# Changing an antibody Fv, mutant by mutant, against a phage coil-containing protein

The target is a coil-containing protein from unclassified Caudoviricetes, or possibly one domain of it: MFDFEDNKELVVCSKPPVNGNICEKFIAIDTNLTKLVMMWSDELNGFVVEATDVVYTYEQLERDFDKFVWVKNNEH

The starting Fv, with VH and VL each numbered sequentially along the chain: VH: EVQLVESGGGLVQPGGSLRLSCAASGFTFSSGAMHWVRQAPGKGLEWVASIRLSTGKTYYADSVKGRFTISADTSKNTAYLQMNSLRAEDTAVYYCARGYGDSEDWDAMDYWGQGTLVTVSS VL: DIQMTQSPSSLSASVGDRVTITCRASQSIIEFLAWYQQKPGKAPKLLIYSASTLQSGVPSRFSGSRSGTDFTLTISSLQPEDFATYYCQQYLVAPFTFGEGTKVEIK

Predicted starting complex, target first:
Amino acid sequence: MFDFEDNKELVVCSKPPVNGNICEKFIAIDTNLTKLVMMWSDELNGFVVEATDVVYTYEQLERDFDKFVWVKNNEH
Amino acid sequence: EVQLVESGGGLVQPGGSLRLSCAASGFTFSSGAMHWVRQAPGKGLEWVASIRLSTGKTYYADSVKGRFTISADTSKNTAYLQMNSLRAEDTAVYYCARGYGDSEDWDAMDYWGQGTLVTVSS
Amino acid sequence: DIQMTQSPSSLSASVGDRVTITCRASQSIIEFLAWYQQKPGKAPKLLIYSASTLQSGVPSRFSGSRSGTDFTLTISSLQPEDFATYYCQQYLVAPFTFGEGTKVEIK
Repeated sequence: MFDFEDNKELVVCSKPPVNGNICEKFIAIDTNLTKLVMMWSDELNGFVVEATDVVYTYEQLERDFDKFVWVKNNEH
Repeated sequence: EVQLVESGGGLVQPGGSLRLSCAASGFTFSSGAMHWVRQAPGKGLEWVASIRLSTGKTYYADSVKGRFTISADTSKNTAYLQMNSLRAEDTAVYYCARGYGDSEDWDAMDYWGQGTLVTVSS
Repeated sequence: DIQMTQSPSSLSASVGDRVTITCRASQSIIEFLAWYQQKPGKAPKLLIYSASTLQSGVPSRFSGSRSGTDFTLTISSLQPEDFATYYCQQYLVAPFTFGEGTKVEIK
């Protein structure tokens, strides 16, 4: 589902995306290869797992996941 | 120029301990990762441990978990591998390596030290 | 854990030959695969990262490609200094596992 083969430039980082709209969606990956698609929600004041109501704080993402991957935003 | 120099290898009996050091120069210990990778005589590369410099988060291969501890001292630009309860199968050349780190952290190991030999034998 | 299956384990080739080495990940690692070269008695050297990006100072005869979980290192025209052992490594998540290696020998 999240196959980045379409020549889009990817960002991989050991830290969650910071506020400032680096991306609309990102993948959080833990060492068990659990991959969750998330996005920031102003309404819930946190990172929401796509298609769920599960919310993570920045600190919880740093604790529970090892890598974060998203498509680089070249417009800004 | 980036340089990594390992030290602290030697001959040790089973059950013994050694502390390896990896002295870095040519870059600042501020981001990215440091890794230890070992190679037993005539064998391939085996990842051992990693530390992310910005967070201090550590990772270990199952074969060394609980016995080895990776650490870093950013004021000395030095990474360490404390190896306790050593076994014959820990005999290897131990390399330290740098993982490039910026806002786009990679654990690809772009610079390696020369290696230090650890021999665990009665 | 992500297993990296590298093939062949060894090959013999002549100077000027096109050489292809493959690596398969047991699970998706996206593009986060590196290739290393190691000569006897020396530390490994990074050749390629992100599956296809050449590290600075690496000759252009080296190239990498990805198709799904299958990764390929190609040497377009083998040179005498290319006789070495090559390793792939996934670096998406720990444990950062290596392939078993491919020894490239002179024929």

All structures and binding effects here are computer predictions, not measurements.

## VH S103L

The first mutant replaces Ser103 in CDR-H3 with leucine. The starting Fv has no reliably modelled position on the target, so the serine's partners are unknown. Once S103L is made, the binder is predicted to grip the target more loosely than the parent sequence, meaning the best design so far. The mutant's placement is also uncertain, leaving no structural explanation. Serine stays.

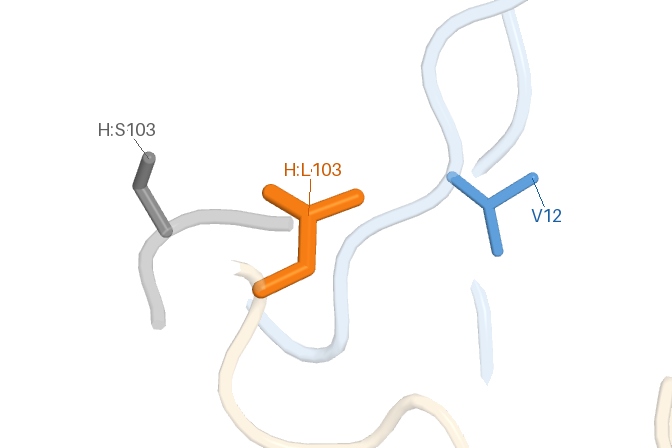
VH S103L near target Val12, with the old binder laid onto the new pose, the old side chain in gray, the new one in orange and the target in blue. Only one of the repeated predictions is pictured each time, with dashes for its possible hydrogen bonds; the text counts only contacts that most of the models share.

## VH D107Q and VL Q27L

D107Q removes a negative charge from CDR-H3, and Q27L makes a polar CDR-L1 position hydrophobic. Neither old residue has known partners. The predicted direction for binding is downward. With still no dependable pose, the loss cannot be traced to either change, and both are dropped.

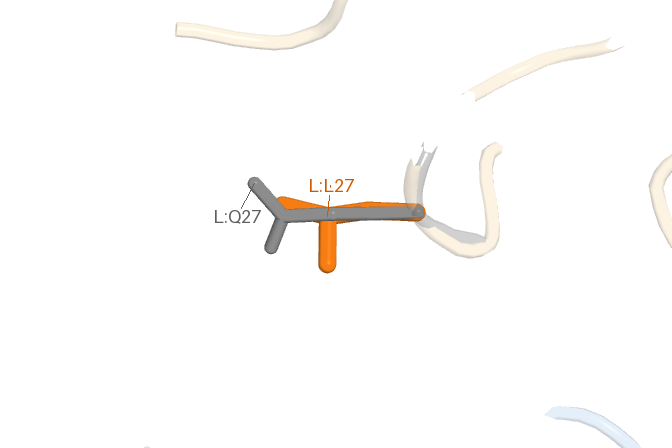
VL Q27L, with the old binder laid onto the new pose and no target residue near enough to draw.

## VL I30R

Ile30 in CDR-L1, whose contacts are likewise unknown, becomes a positively charged arginine. When I30R is introduced, the modelled complex is weaker. The position may prefer a hydrophobic side chain, though the uncertain pose cannot confirm it. Isoleucine stays.

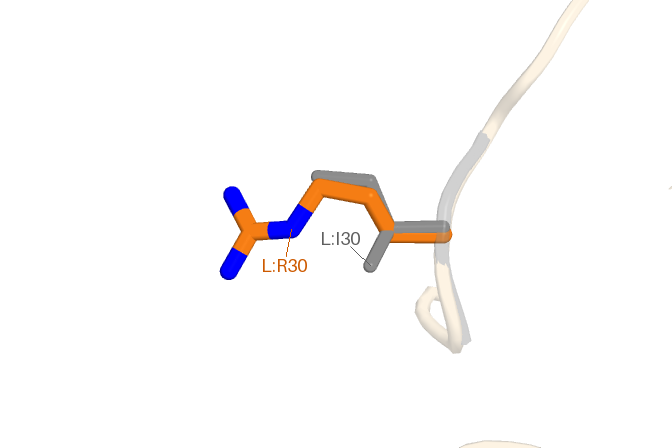
VL I30R, with the old binder laid onto the new pose and no target residue within drawing range.

## VH S31D

Ser31 in CDR-H1, also without assignable partners, becomes a negatively charged aspartate. Introducing S31D is predicted to raise binding greatly. The Fv now adopts a well-defined pose in which Asp31 forms a salt bridge with target Lys15. That pairing of opposite charges plausibly helps the binder settle into one orientation. This mutant becomes the parent sequence.

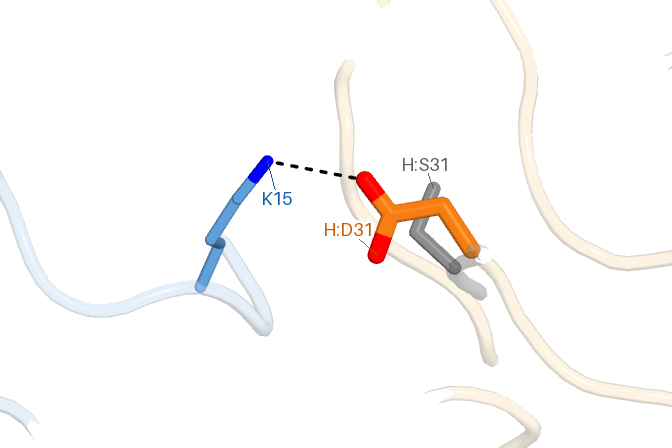
VH S31D and target Lys15, with the old binder laid onto the new pose.

## VH W106Y

Trp106 in CDR-H3 rests against target Ser14 and Lys15, and its backbone hydrogen-bonds to Ser14. Swapping it for tyrosine appears to improve predicted binding.

Tyr106 keeps the same contacts, and the differences lie elsewhere. VH Arg52 gains a salt bridge with target Asp66, VH Lys57 meets target Arg63, and VH Tyr100 meets target Lys15. Meanwhile VH Thr55 leaves target Glu62, and VL Leu92 loses a backbone hydrogen bond to target Lys67. The smaller ring may let the neighboring loops seat better. W106Y is carried forward.

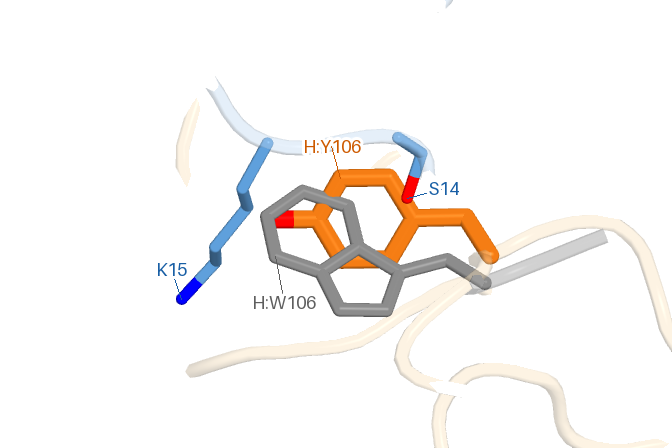
VH W106Y beside target Ser14 and Lys15.

## VL E31Q

Glu31 in CDR-L1 lies against Leu10 and Val12 on a target strand. Once E31Q is made, the binder is expected to grip about as tightly as the parent sequence. Glutamine touches the same residues, suggesting that the shared side-chain shape matters more here than the charge. The change is not adopted.

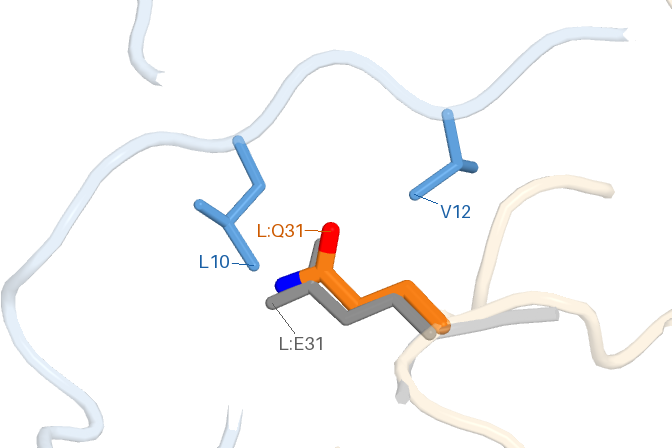
VL E31Q beside target Leu10 and Val12.

## VH A108I/D110S and VL E31Q

This mutant combines E31Q, at the contact with target Leu10 and Val12, with changes to CDR-H3 residues Ala108 and Asp110, neither of which consistently touches the target. Predicted binding moves upward.

VL Gln31 keeps its contacts and adds a hydrogen bond to the backbone of target Lys8. VH Ile108 and Ser110 stay off the target, while the contacts of VH Lys57 with target Arg63 and VH Tyr100 with target Lys15 disappear. Since E31Q alone was neutral, the gain probably needs at least one VH change, perhaps acting on the shape of CDR-H3. All three are kept.

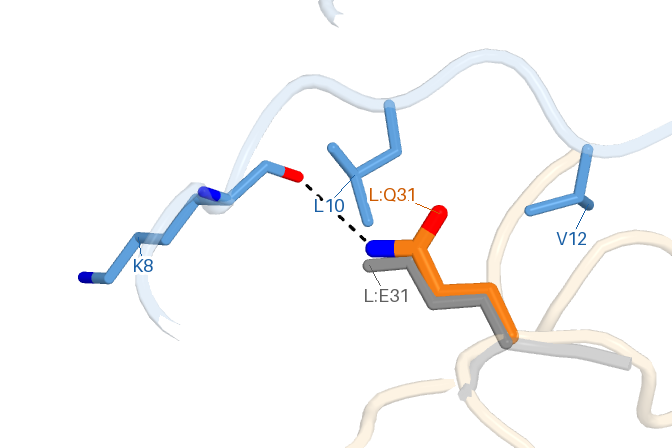
VL E31Q with target Lys8, Leu10 and Val12.

## VH S54Y

Ser54 in CDR-H2 only grazes target Glu62. When tyrosine is introduced, the modelled complex is essentially no different in strength. The ring also just brushes Glu62, although VH Asp105 gains a hydrogen bond to the backbone of target Ser14. The extra bulk seems to find little to hold at this edge, and serine stays.

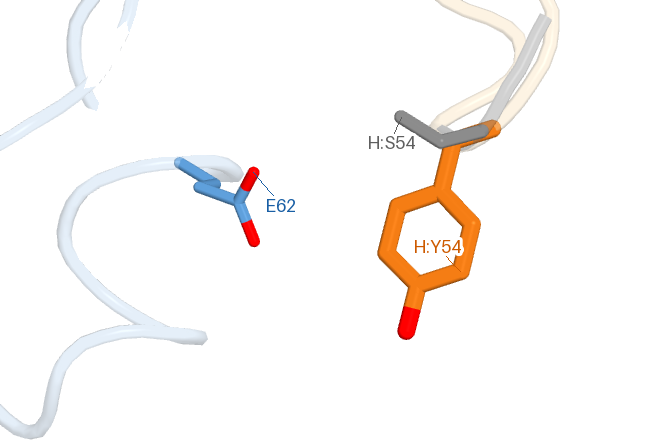
VH S54Y near target Glu62.

## VL F32I

Phe32 in CDR-L1 spreads across target Val12, Cys13, Lys67 and Val69. Introducing F32I is predicted to leave binding roughly intact.

Isoleucine reaches only Val12, and the surroundings rearrange. VH Asp105 shifts from target Cys13 and Ser14 toward Val12, which VL Gln31 leaves. VH Arg52 bonds to the backbone of target Ser14, and VH Tyr59 meets target Thr31. These gains may offset the missing ring. The parent sequence keeps phenylalanine.

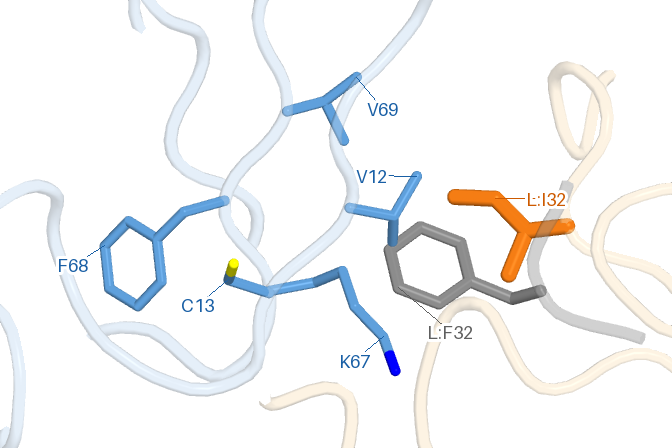
VL F32I among target Val12, Cys13, Lys67, Phe68 and Val69.

## VH T58I/Y100G

Thr58 in CDR-H2 and Tyr100 in CDR-H3 have no lasting target contact in the parent sequence. T58I/Y100G appears to improve computed binding.

Neither new residue holds the target either. VH Lys57 regains target Arg63 and VH Asp105 bonds to the backbone of target Ser14, while VH Asp31 loses its salt bridge with target Lys15. Isoleucine could steady CDR-H2, or glycine could free CDR-H3 to adjust, but their effects cannot be separated. Both enter the parent sequence.

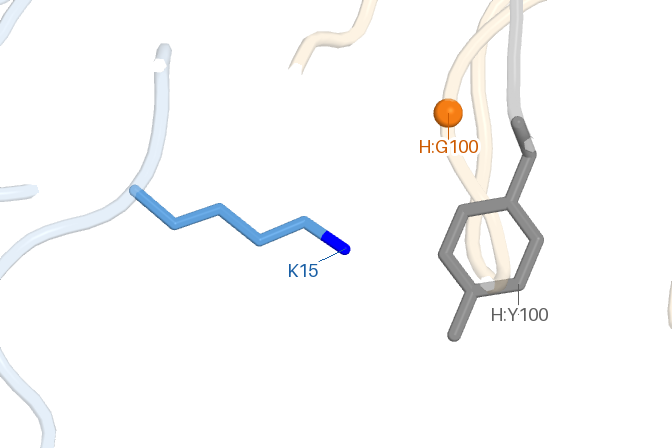
VH Y100G near target Lys15.

## VL F32L/V93K

Phe32 covers target Val12, Cys13, Lys67 and Val69, while Val93 in CDR-L3 touches target Thr31 and Leu33. Once F32L/V93K is made, the binder is predicted to hold the target more loosely than the parent sequence.

Leu32 retains only Val12 and Lys67, and Lys93 only Leu33. VH Asp31 recovers its salt bridge, but VH Arg52 loses its own with target Asp66, and CDR-H3 loses contacts with target Cys13 and Ser14. Reduced nonpolar packing at either site could be responsible. Neither change is kept.

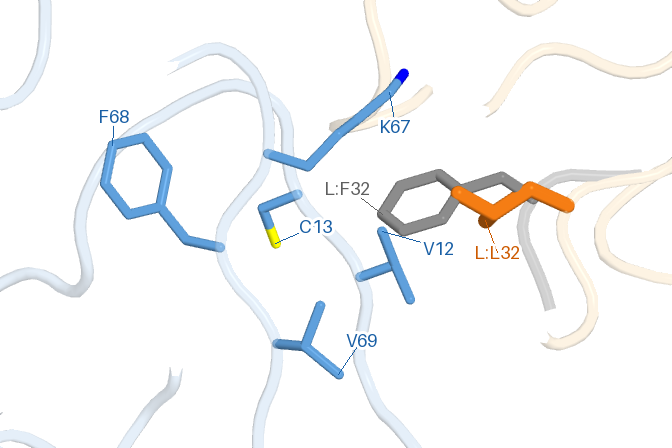
VL F32L with target Val12, Cys13, Lys67, Phe68 and Val69.

## VH D105S/Y106K

Asp105 sits against target Cys13 and Ser14, bonds to the Ser14 backbone and forms a salt bridge with target Lys67. Tyr106 lies along target Ser14 and Lys15, bonding to Ser14 through its backbone. With D105S/Y106K, the predicted trend in binding is downward.

Ser105 lets go of the target, and Lys106 touches only Lys15. VH Ser103 picks up contacts with target Cys13 and Ser14, apparently without making up the difference. Removing an acid and adding a base probably suits this lysine-bearing surface poorly. The pair is discarded.

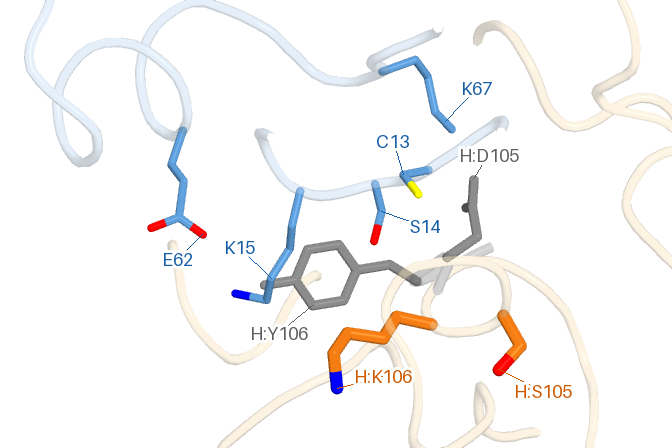
VH D105S/Y106K with target Cys13, Ser14, Lys15, Glu62 and Lys67.

## VH E104Q and VL I30V

VH Glu104 hydrogen-bonds to target Ser14 through its backbone, and VL Ile30 nestles against target Phe4 and Val69. When both changes are introduced, the complex is predicted to be about as tight as before.

Gln104 merely skims Ser14 and Lys15, Val30 keeps only Val69, and VL framework residue Arg66 loses its bond to the Phe4 backbone. The contacts do not explain why these losses cost so little. The parent sequence is unchanged.

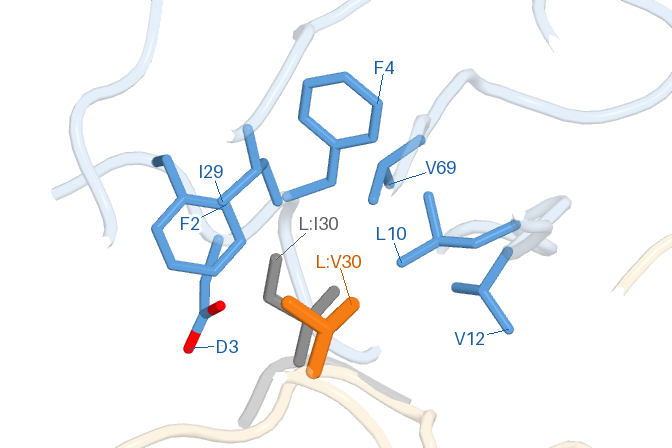
VL I30V with nearby target residues including Phe4, Leu10, Val12, Ile29 and Val69.

## VL Y91E

Tyr91 in CDR-L3 hydrogen-bonds to target Lys67 through its backbone. Introducing Y91E is expected to lower binding sharply.

Glu91 keeps that bond but forms no salt bridge with the lysine. In VH, Arg52 loses its salt bridge, Glu104 loses a bond to target Ser14, and Asp105 leaves target Cys13, despite new bonds from Asp31 to target Lys15 and Asp105 to Ser14. The ring may support the surrounding loops in a way that a charged side chain cannot. Tyrosine stays.

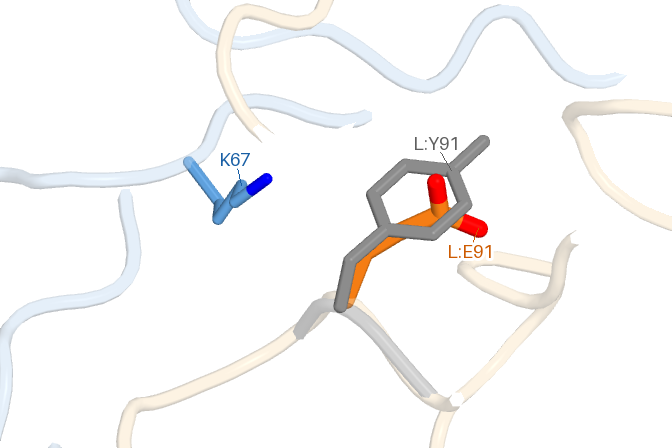
VL Y91E beside target Lys67.

## VL Q27N

Gln27 in CDR-L1 makes only glancing contact with target Leu33. Shortening it to asparagine appears to have no real effect on predicted binding. Asn27 falls out of reach, VH Tyr106 gains a hydrogen bond to target Glu62, and VL Arg66, Leu92 and Val93 lose contacts with target Phe4, Ile29 and Thr31, respectively. The position seems peripheral, and the change is not retained.

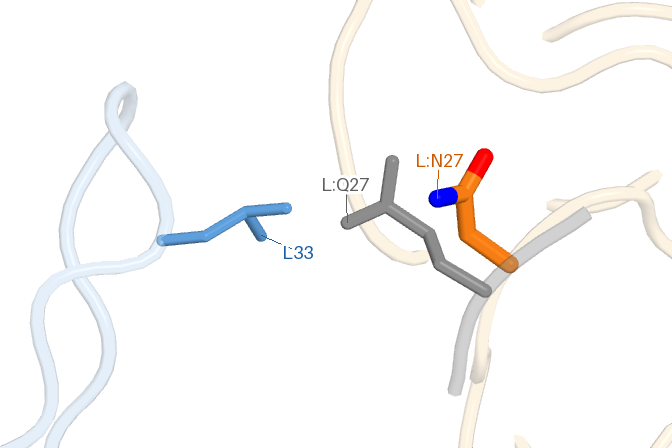
VL Q27N near target Leu33.

## VH D105P and VL F32W/V93R

VH Asp105 engages target Cys13, Ser14 and Lys67. VL Phe32 covers the patch around target Val12 and Val69, and VL Val93 touches target Thr31 and Leu33. Once all three changes are made, the modelled grip is far looser than that of the parent sequence.

Trp32 trades Cys13 for Ile29 and Phe68, and Arg93 keeps only Leu33. Pro105 scarcely reaches Ser14, while VH Arg52 and Tyr59 lose contacts with target Asp66. Proline removes the salt bridge to Lys67 and restricts the backbone, making it a plausible cause, but no change is isolated. All are dropped.

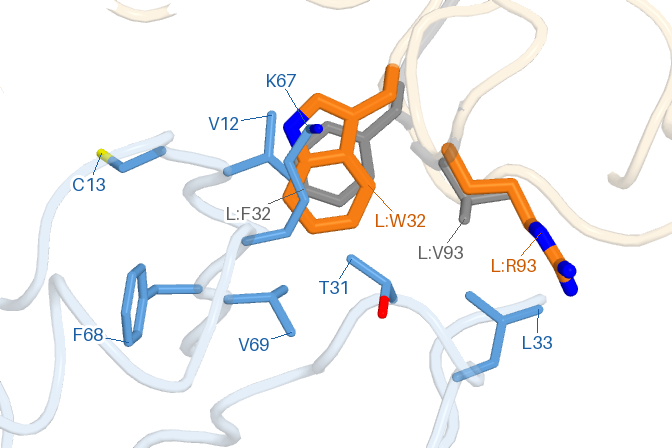
VL F32W/V93R with target Val12, Cys13, Thr31, Leu33, Lys67, Phe68 and Val69.

## VL F32L

Here F32L is made alone, replacing the ring that spans target Val12, Cys13, Lys67 and Val69. The computed direction for binding is downward.

Leucine again keeps only Val12 and Lys67. The VH Arg52 salt bridge and a VH Glu104 bond to target Ser14 again vanish, despite gains elsewhere, so F32L could account for the loss in F32L/V93K. Because isoleucine was tolerated with even less contact, losing the ring is not the whole explanation. Side-chain shape and the response of neighboring loops probably matter too. Phenylalanine stays.

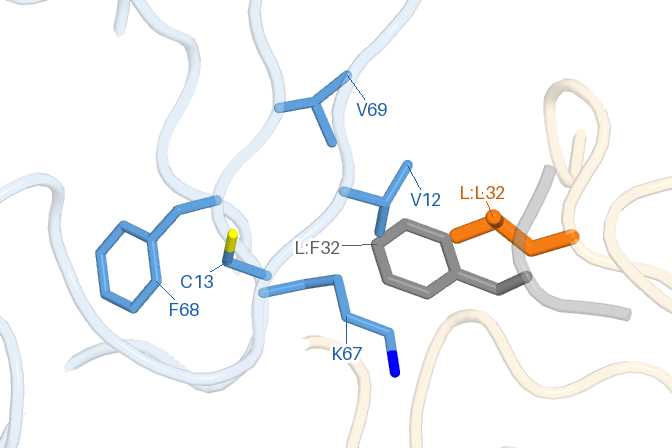
VL F32L among target Val12, Cys13, Lys67, Phe68 and Val69.

## VH R52S

Arg52 in CDR-H2 lies against target Asp66, forming a salt bridge with its side chain and a hydrogen bond to its backbone. It also sits near the like-charged target Lys67. When R52S is introduced, the predicted complex is much weaker.

Serine makes no lasting contact, and VH Tyr59 also stops resting against Asp66. Any relief from repulsion by Lys67 seems small beside the loss of this anchor. Arginine stays.

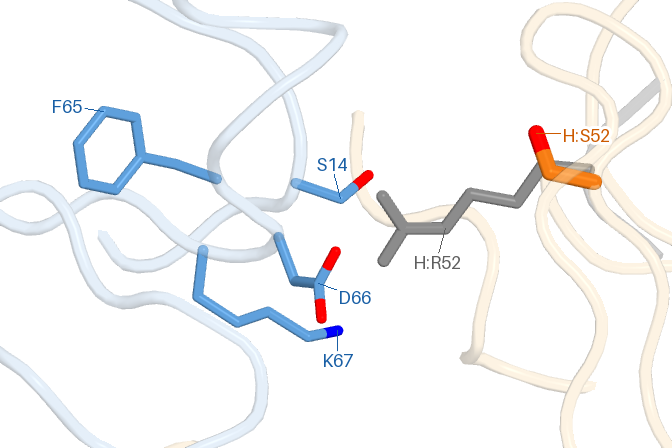
VH R52S with target Ser14, Phe65, Asp66 and Lys67.

## The resulting Fv

The best design carries VH S31D/T58I/Y100G/W106Y/A108I/D110S and VL E31Q. It has a confidently modelled interface and is predicted to bind far better than the starting Fv.

Its sequence is: VH: EVQLVESGGGLVQPGGSLRLSCAASGFTFSDGAMHWVRQAPGKGLEWVASIRLSTGKIYYADSVKGRFTISADTSKNTAYLQMNSLRAEDTAVYYCARGGGDSEDYDIMSYWGQGTLVTVSS VL: DIQMTQSPSSLSASVGDRVTITCRASQSIIQFLAWYQQKPGKAPKLLIYSASTLQSGVPSRFSGSRSGTDFTLTISSLQPEDFATYYCQQYLVAPFTFGEGTKVEIK

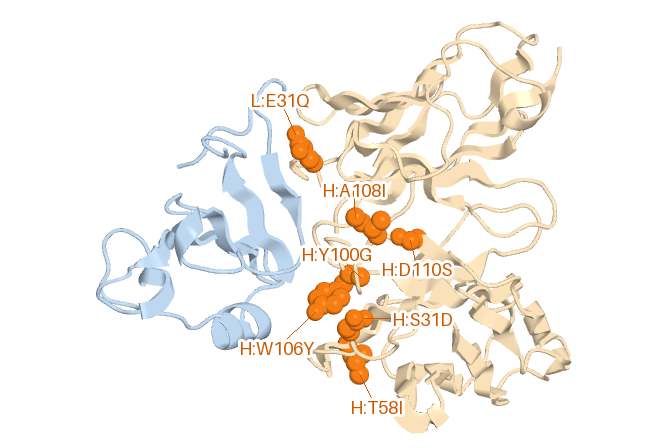
The whole final complex, with the target in pale blue, the binder in pale orange and the side chains that differ from the start as orange spheres.

## What this target wants from a binder

The predictions favor a long, positively charged side chain at VH 52 facing target Asp66. VH Lys57 and Tyr59 engage the same aspartate, and Lys57 also bonds to the backbone of target Glu62, Arg63 and Phe65.

Around target Ser14, Lys15 and Lys67, the models favor an acidic CDR-H3. VH Asp105 and Asp107 pair with Lys67, the backbones of Gly101, Glu104 and Tyr106 bond to Lys15 or Ser14, and tyrosine is preferred to tryptophan at 106. VH Asp31 brings the large early gain, although its salt bridge is absent from the final model.

VL supplies much of the nonpolar contact. Ile30, Gln31 and Phe32 cover target Phe4, Leu10, Val12 and Val69, while Leu92 and Val93 meet target Ile29, Thr31 and Leu33. The predictions favor keeping Tyr91, and either phenylalanine or isoleucine at 32.

They argue against serine at VH 52, leucine at VH 103, glutamate at VL 91, leucine at VL 32 and arginine at VL 30. Replacing VH Asp105 or placing a positive charge at VL 93 also looks risky, though those changes appear only in combinations. Positions without direct contact deserve attention too, since changes at such sites in the VH loops accompany two of the predicted gains.